# Side-chain changes in a minibinder for a fungal ankyrin repeat protein

The starting design was a 70-residue helical minibinder modelled against a putative ankyrin repeat protein from leotiomyceta, possibly a single domain of it. All structures and binding changes described here were computed, and none was measured.

Target sequence: MINVEIRLRRAIRLNDLVLVRRIVRNSPRVLQNPDFENRSNTSLHLAARDGFTDIAAFLIDAGHENDGISRNTDHDTPLMLAAACGQVEVGILLAARFPQCVPYINNNGMDVVSSTSSDAPHLNPC

Starting binder sequence: MSEAIRGLSEEEYRRAARIFLMPRGKYMIRVAIAQGSSEPVKAFIEMAERFGVLSEEDWRELREYAERLR

The binder's first helix lay across a largely nonpolar target surface, with Phe20 against target Leu79, Ala83, Val88 and Gly91. Its N-terminal loop reached target Thr53, Glu89 and Leu93, while Met47 and Phe51 of its second helix met target Val88. Each variant was made from, and compared with, the best design so far, called the incumbent.

## The N-terminal loop and first helix

A4K/L8K replaced loop residues that rested on target Leu93 and Ala96, respectively. The variant ranked worse. Neither lysine kept a steady contact, and binder Ser2 lost its hydrogen bond to target Glu89. Charged side chains probably suited this nonpolar patch poorly.

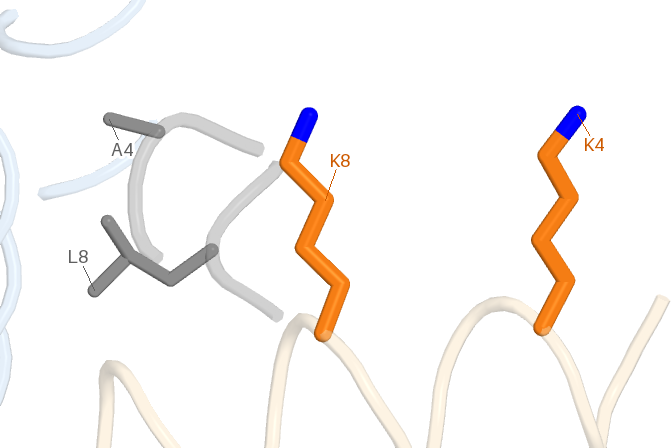
A4K/L8K with the old binder laid onto the new pose, old side chains gray and new ones orange; target residues, blue in close-ups, are too distant to appear here. In every panel, a dashed line is a polar contact in that particular model; the description keeps to bonds found in a majority of the models.

A16G/Q35E altered two first-helix residues: Ala16, which sat against target Ile92, Ala95 and Ala96, and Gln35, which had no steady contact. A large predicted gain made this the incumbent. Gly16 only grazed those residues and Glu35 stayed clear, but binder Glu3 and Ala4 gained backbone hydrogen bonds to target Asp54, and binder Ile19 reached target Pro99. Losing a methyl group may have let the helix settle differently, although neither change was tested alone.

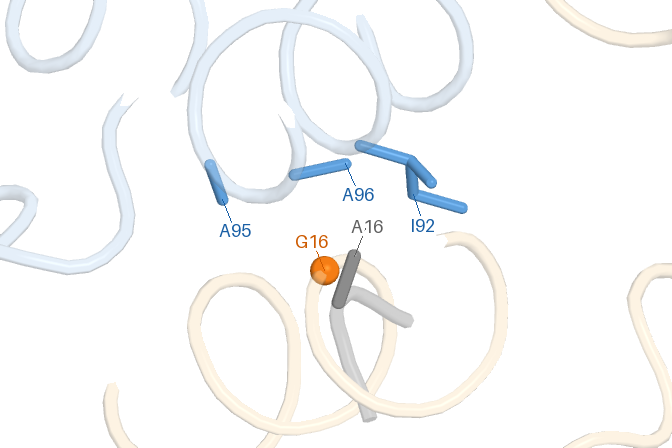
A16G beside target Ile92, Ala95 and Ala96.

S2T/E3R changed loop residues that made backbone hydrogen bonds to target Glu89 and Asp54, with Ser2 also touching target Thr53. It ranked worse. Both bonds disappeared, as did the one from binder Ala4, suggesting that the loop's fit was easily disturbed.

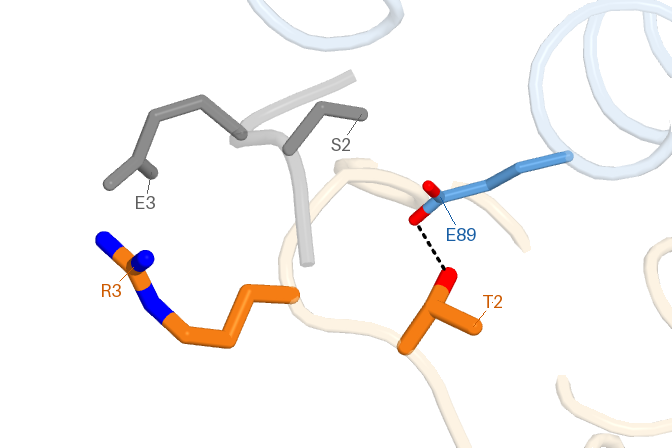
S2T/E3R near target Glu89, with the old binder laid onto the new pose.

E12N/E35R removed two first-helix acids, of which Glu12 brushed target Ala96 and Glu35 had no steady partner. The predicted loss was large. Contacts at both positions were unchanged, and binder Tyr27 left target Val113. This hardly explains the result, though the more positive charge may have mattered.

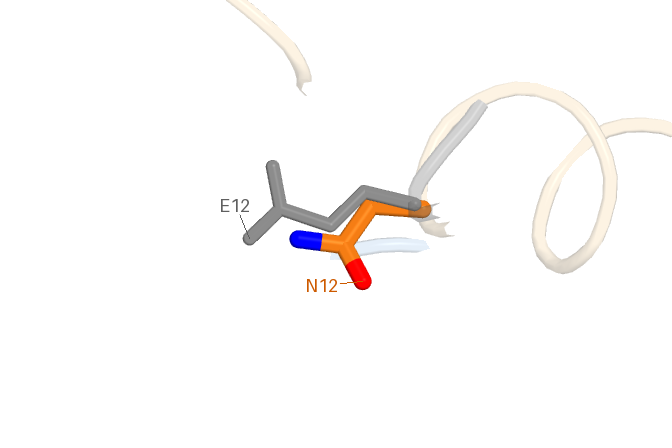
E12N, with no target residue near enough to be drawn.

## The helical face and neighbouring loop

I19Y/L21W/F51L involved Ile19, which rested on target Ala95 and Pro99, and Leu21 and Phe51, which met target Val88 lightly and firmly, respectively. The variant ranked far worse and could not be placed reliably on the target. The two new aromatic rings may have crowded the interface.

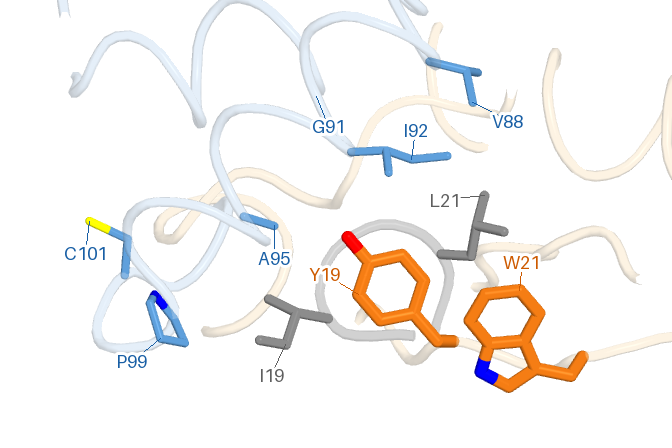
I19Y/L21W laid onto the incumbent's pose, near target Val88, Ile92, Ala95 and Pro99.

G16F/Y27L changed the glycine facing target Ile92, Ala95 and Ala96, and a tyrosine that touched target Val113 and hydrogen-bonded to target Thr116. A large predicted loss followed, with no dependable binding arrangement. Phenylalanine may have been too bulky for position 16, and leucine lacked the tyrosine's hydroxyl.

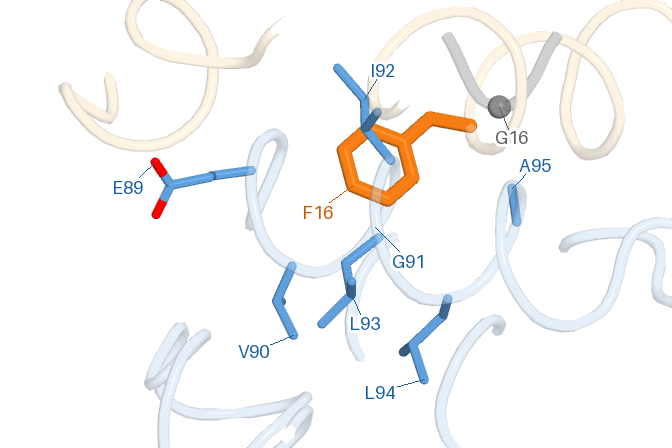
G16F laid onto the incumbent's pose, near target Gly91, Ile92, Leu93 and Ala95.

In I5L/I19A/S55T, the original Ile5 lay against target Glu89 and Leu93, Ile19 met target Ala95 and Pro99, and Ser55 was in a loop without steady contact. The combination ranked worse. Leu5 added target Ile92, but Ala19 touched only target Val102, and binder Glu3 lost its bond to target Asp54. Alanine probably filled the space at position 19 less well.

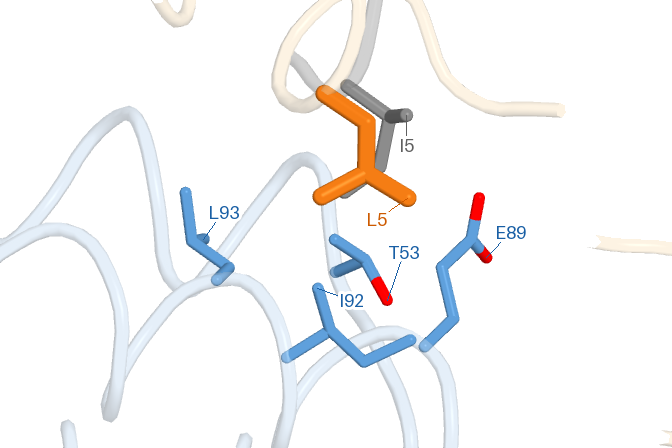
I5L among target Thr53, Glu89, Ile92 and Leu93.

M1K/I19L replaced the terminal methionine, which skimmed target Glu89, and the isoleucine on target Ala95 and Pro99. This gave a predicted loss. Lys1 formed no salt bridge, while Leu19 kept Pro99 but traded Ala95 for target Val102. Side-chain shape may therefore have mattered as well as size.

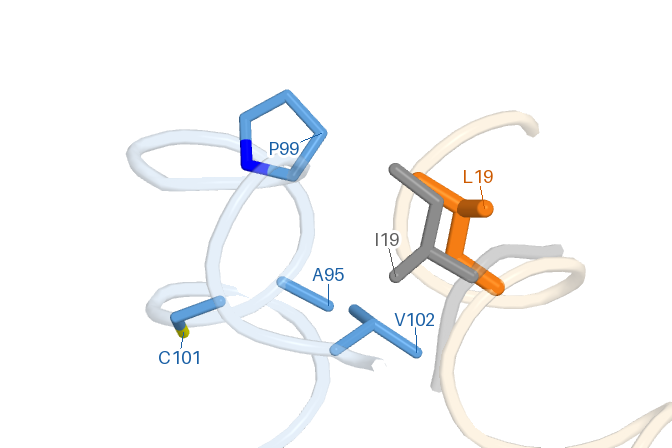
I19L beside target Ala95, Pro99, Cys101 and Val102.

S2V/Y13F removed hydroxyl groups from Ser2, which contacted target Thr53 and Glu89, and Tyr13, which leaned on target Ile92. The variant ranked far worse, and its position on the target was uncertain. No contacts were available to explain this, although valine's branching may have hindered the loop.

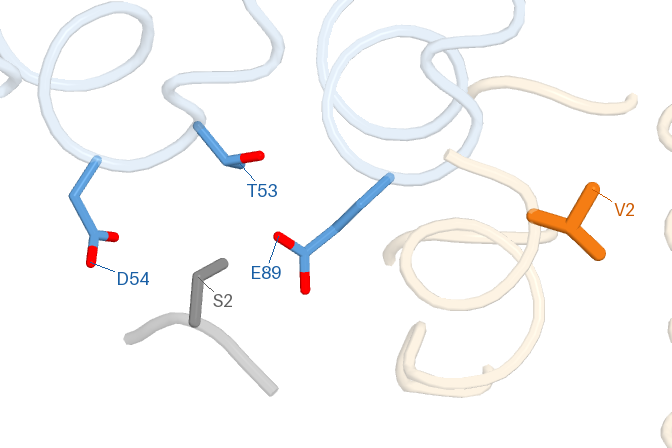
S2V laid onto the incumbent's pose, near target Thr53, Asp54 and Glu89.

G16I/L21I/P23L altered the first helix where Gly16 skimmed target Ile92, Ala95 and Ala96, Leu21 grazed target Val88, and Pro23 touched target Pro103. It ranked worse. Ile16 engaged the residues glycine had skimmed, Ile21 lost contact, and Leu23 reached target Leu79 and Ala83. The binder shifted and lost its backbone bonds to target Asp54, so the added bulk may have displaced it.

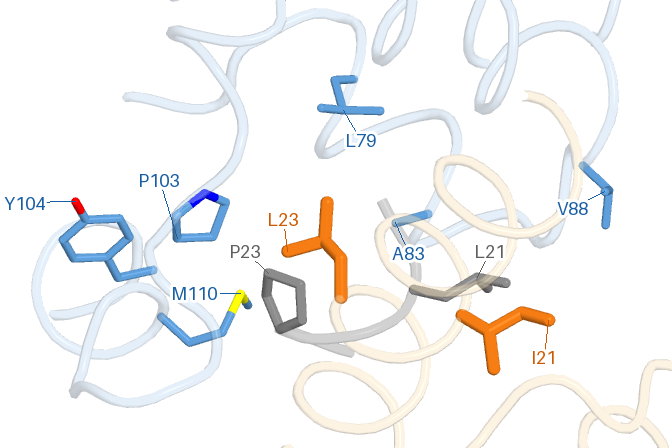
P23L/L21I near target Leu79, Ala83, Val88 and Pro103.

I19W/R30N changed the isoleucine on target Ala95 and Pro99, along with a first-helix arginine that had no steady partner. The outcome was a large predicted loss. Trp19 touched only target Val102, Asn30 stayed clear, and binder Arg24 lost its hydrogen bond to the backbone of target Ala83. Tryptophan probably fitted poorly where isoleucine had sat.

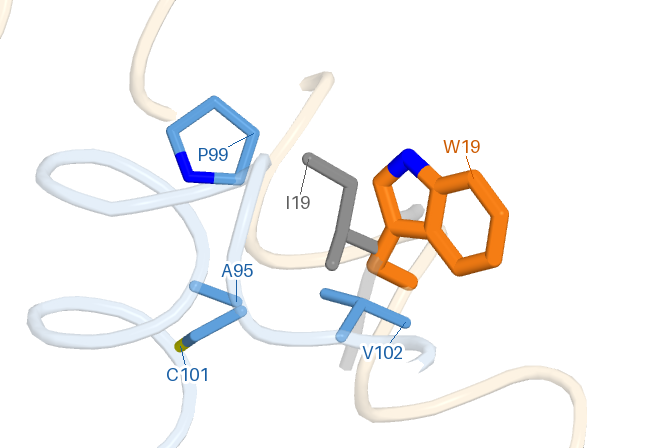
I19W beside target Ala95, Pro99, Cys101 and Val102.

## The surface around target Ala83 and Val88

F20M/F51M replaced Phe20, nestled among target Leu79, Ala82, Ala83, Val88, Gly91 and Ile92, and Phe51, which touched target Val88. The pair ranked worse. Met51 retained its contact, but Met20 kept only Ala83, Val88 and Gly91, and the backbone bonds to target Asp54 were lost. A flexible chain seemed to cover this surface less well than a flat ring.

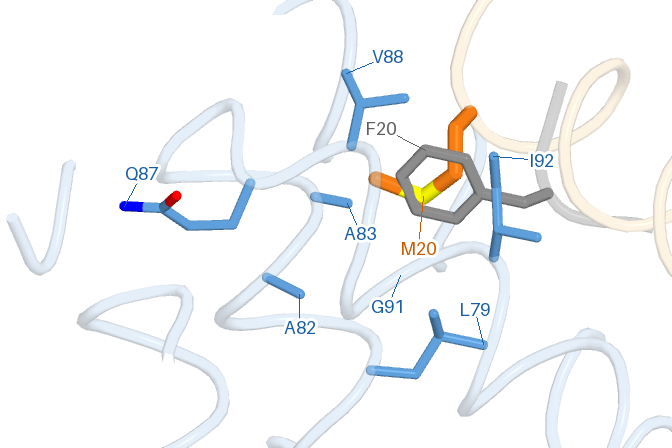
F20M among target Leu79, Ala82, Ala83, Val88, Gly91 and Ile92.

S2K/R15I/F51M changed the serine at target Thr53 and Glu89, an arginine resting on target Pro99, and the phenylalanine on target Val88. A predicted loss resulted. Met51 held its contact, while Lys2 and Ile15 had none that lasted. Binder Arg6 gained a salt bridge to target Asp54, which apparently did not offset the loop's lost backbone bonds.

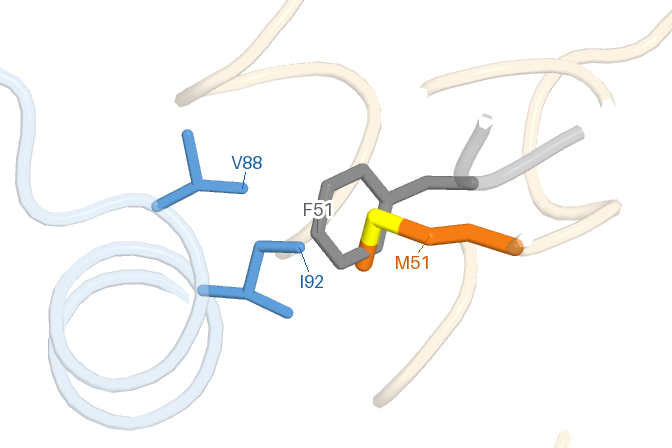
F51M beside target Val88 and Ile92.

R15E/R24L replaced first-helix arginines that touched target Pro99 and hydrogen-bonded to the backbone of target Ala83, respectively. This variant ranked below the incumbent. Glu15 lost contact, and Leu24 only brushed target Ile105. Arginine's reach and hydrogen-bond donors were plausibly what the substitutes lacked.

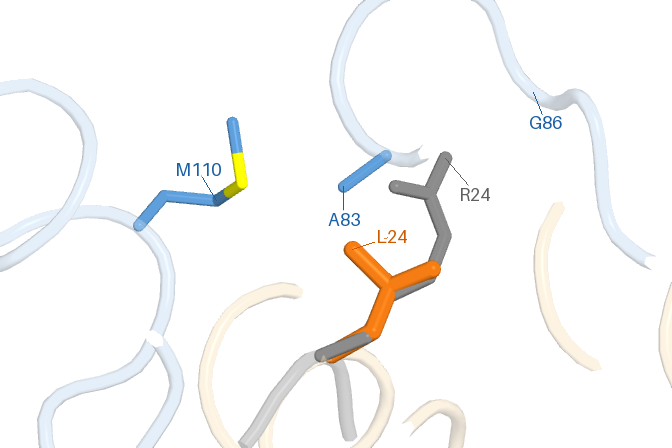
R24L near target Ala83, Gly86 and Met110.

A4F/I5Y/P23E altered Ala4, which contacted target Asp54 and Leu93, Ile5, which met target Glu89 and Leu93, and Pro23, which touched target Pro103. It ranked better and became the incumbent. Neither new aromatic residue had a steady contact, and Glu23 lay against target Leu79. The binder shifted, bringing its Arg6 against target Thr53 and into salt bridges with target Asp54 and Glu89. These bridges, or removal of a helix-straining proline, may account for the predicted gain, but no single change was isolated.

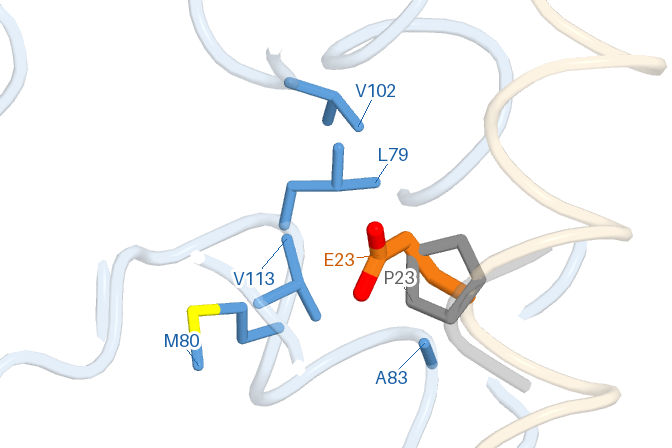
P23E near target Leu79, Met80 and Ala83, with the old binder laid onto the new pose.

G16Y/F20M/E61M changed Gly16, facing target Ile92, Ala95 and Ala96; Phe20, now on target Ala83, Gln87, Val88, Gly91 and Ile92; and third-helix Glu61, which had no steady contact. The variant ranked far worse. Tyr16 pressed against the residues glycine had faced, and Met20 moved toward target Leu79 and Ala82. The binder shifted and its Arg6 lost both salt bridges, again suggesting that bulk at position 16 displaced it.

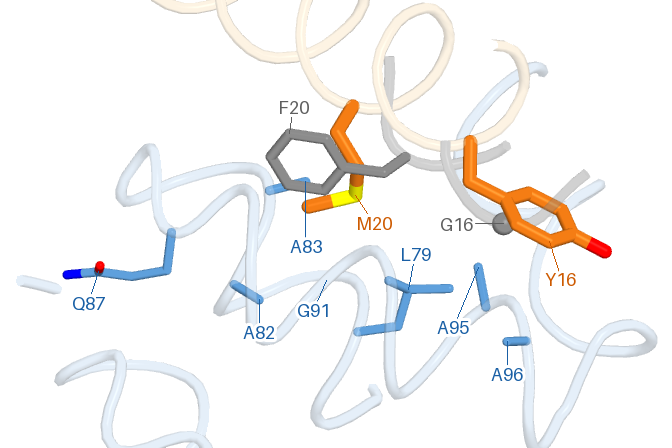
F20M/G16Y near target Leu79, Ala82, Ala83, Gly91, Ala95 and Ala96.

R24P/E61R replaced Arg24, which now hydrogen-bonded to the backbones of target Ala83 and Ala84 and touched target Gly86, together with the non-contacting Glu61. The predicted loss was large. Pro24 touched only target Leu79, Arg61 stayed clear, and in the shifted pose binder Tyr27 lost its bond to the backbone of target Leu123. Proline could not donate hydrogen bonds and may also have distorted the helix.

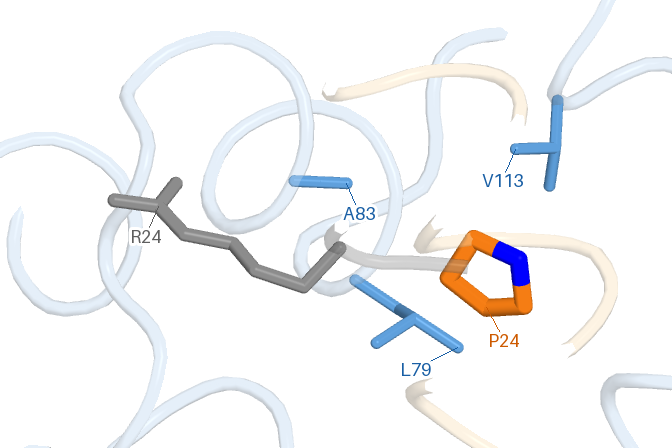
R24P near target Leu79, Ala83 and Val113, with the old binder laid onto the new pose.

R15Y/E23S/R24A changed the arginine on target Pro99, the glutamate on target Leu79, and the arginine bonded to target Ala83 and Ala84. It ranked far worse. Tyr15 and Ser23 made only glancing contact, and Ala24 touched Ala83 without hydrogen bonding. Binder Ile19 and Tyr27 also let go of target Pro99 and Leu123, respectively. The shorter side chains at 23 and 24 probably loosened this part of the interface.

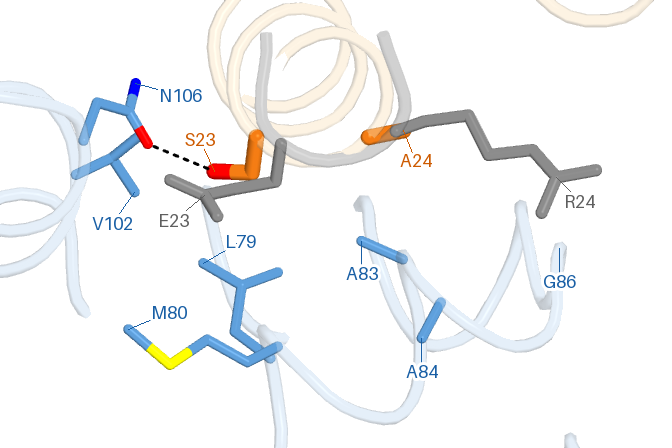
E23S/R24A near target Leu79, Ala83, Ala84 and Gly86.

## The resulting interface

The best design combined A16G/Q35E with A4F/I5Y/P23E. It ranked far better than the start, and its interface was predicted with confidence.

Final binder sequence: MSEFYRGLSEEEYRRGARIFLMERGKYMIRVAIAEGSSEPVKAFIEMAERFGVLSEEDWRELREYAERLR

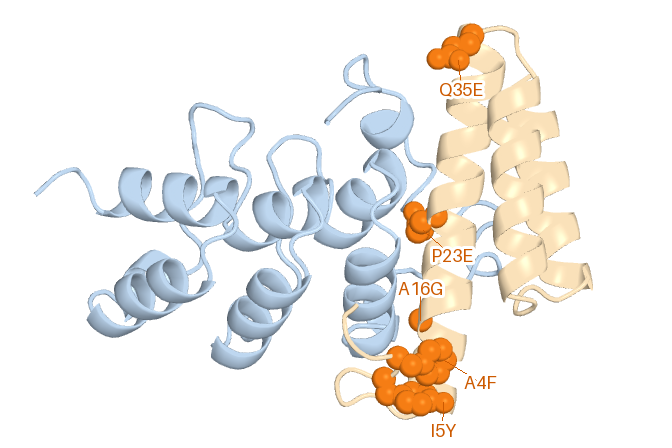
The final complex, with the target pale blue, the binder pale orange and side chains that differ from the start as orange spheres.

The predictions favored a nonpolar centre on the binder: an aromatic ring at 20 over target Ala83, Val88, Gly91 and Ile92, and isoleucine at 19 against target Ala95, Pro99 and Val102. Binder Tyr13, Ala17 and Phe51 also covered target Ile92, Leu8 met target Ala96, and position 16 fared best as glycine.

Around that centre, they favored long polar side chains. Binder Arg6 paired with target Asp54 and Glu89, Arg15 rested on target Pro99, and Glu23 lay on target Leu79. Binder Arg24, Tyr27 and Arg30 hydrogen-bonded to the target backbone at Ala83 and Ala84, Leu123, and Ser118, respectively.

They disfavored bulk at 16, aromatics or alanine at 19, methionine at 20, lysines at 4 and 8, and removal of Arg15 or Arg24. Because every variant combined changes, these preferences remain inferences.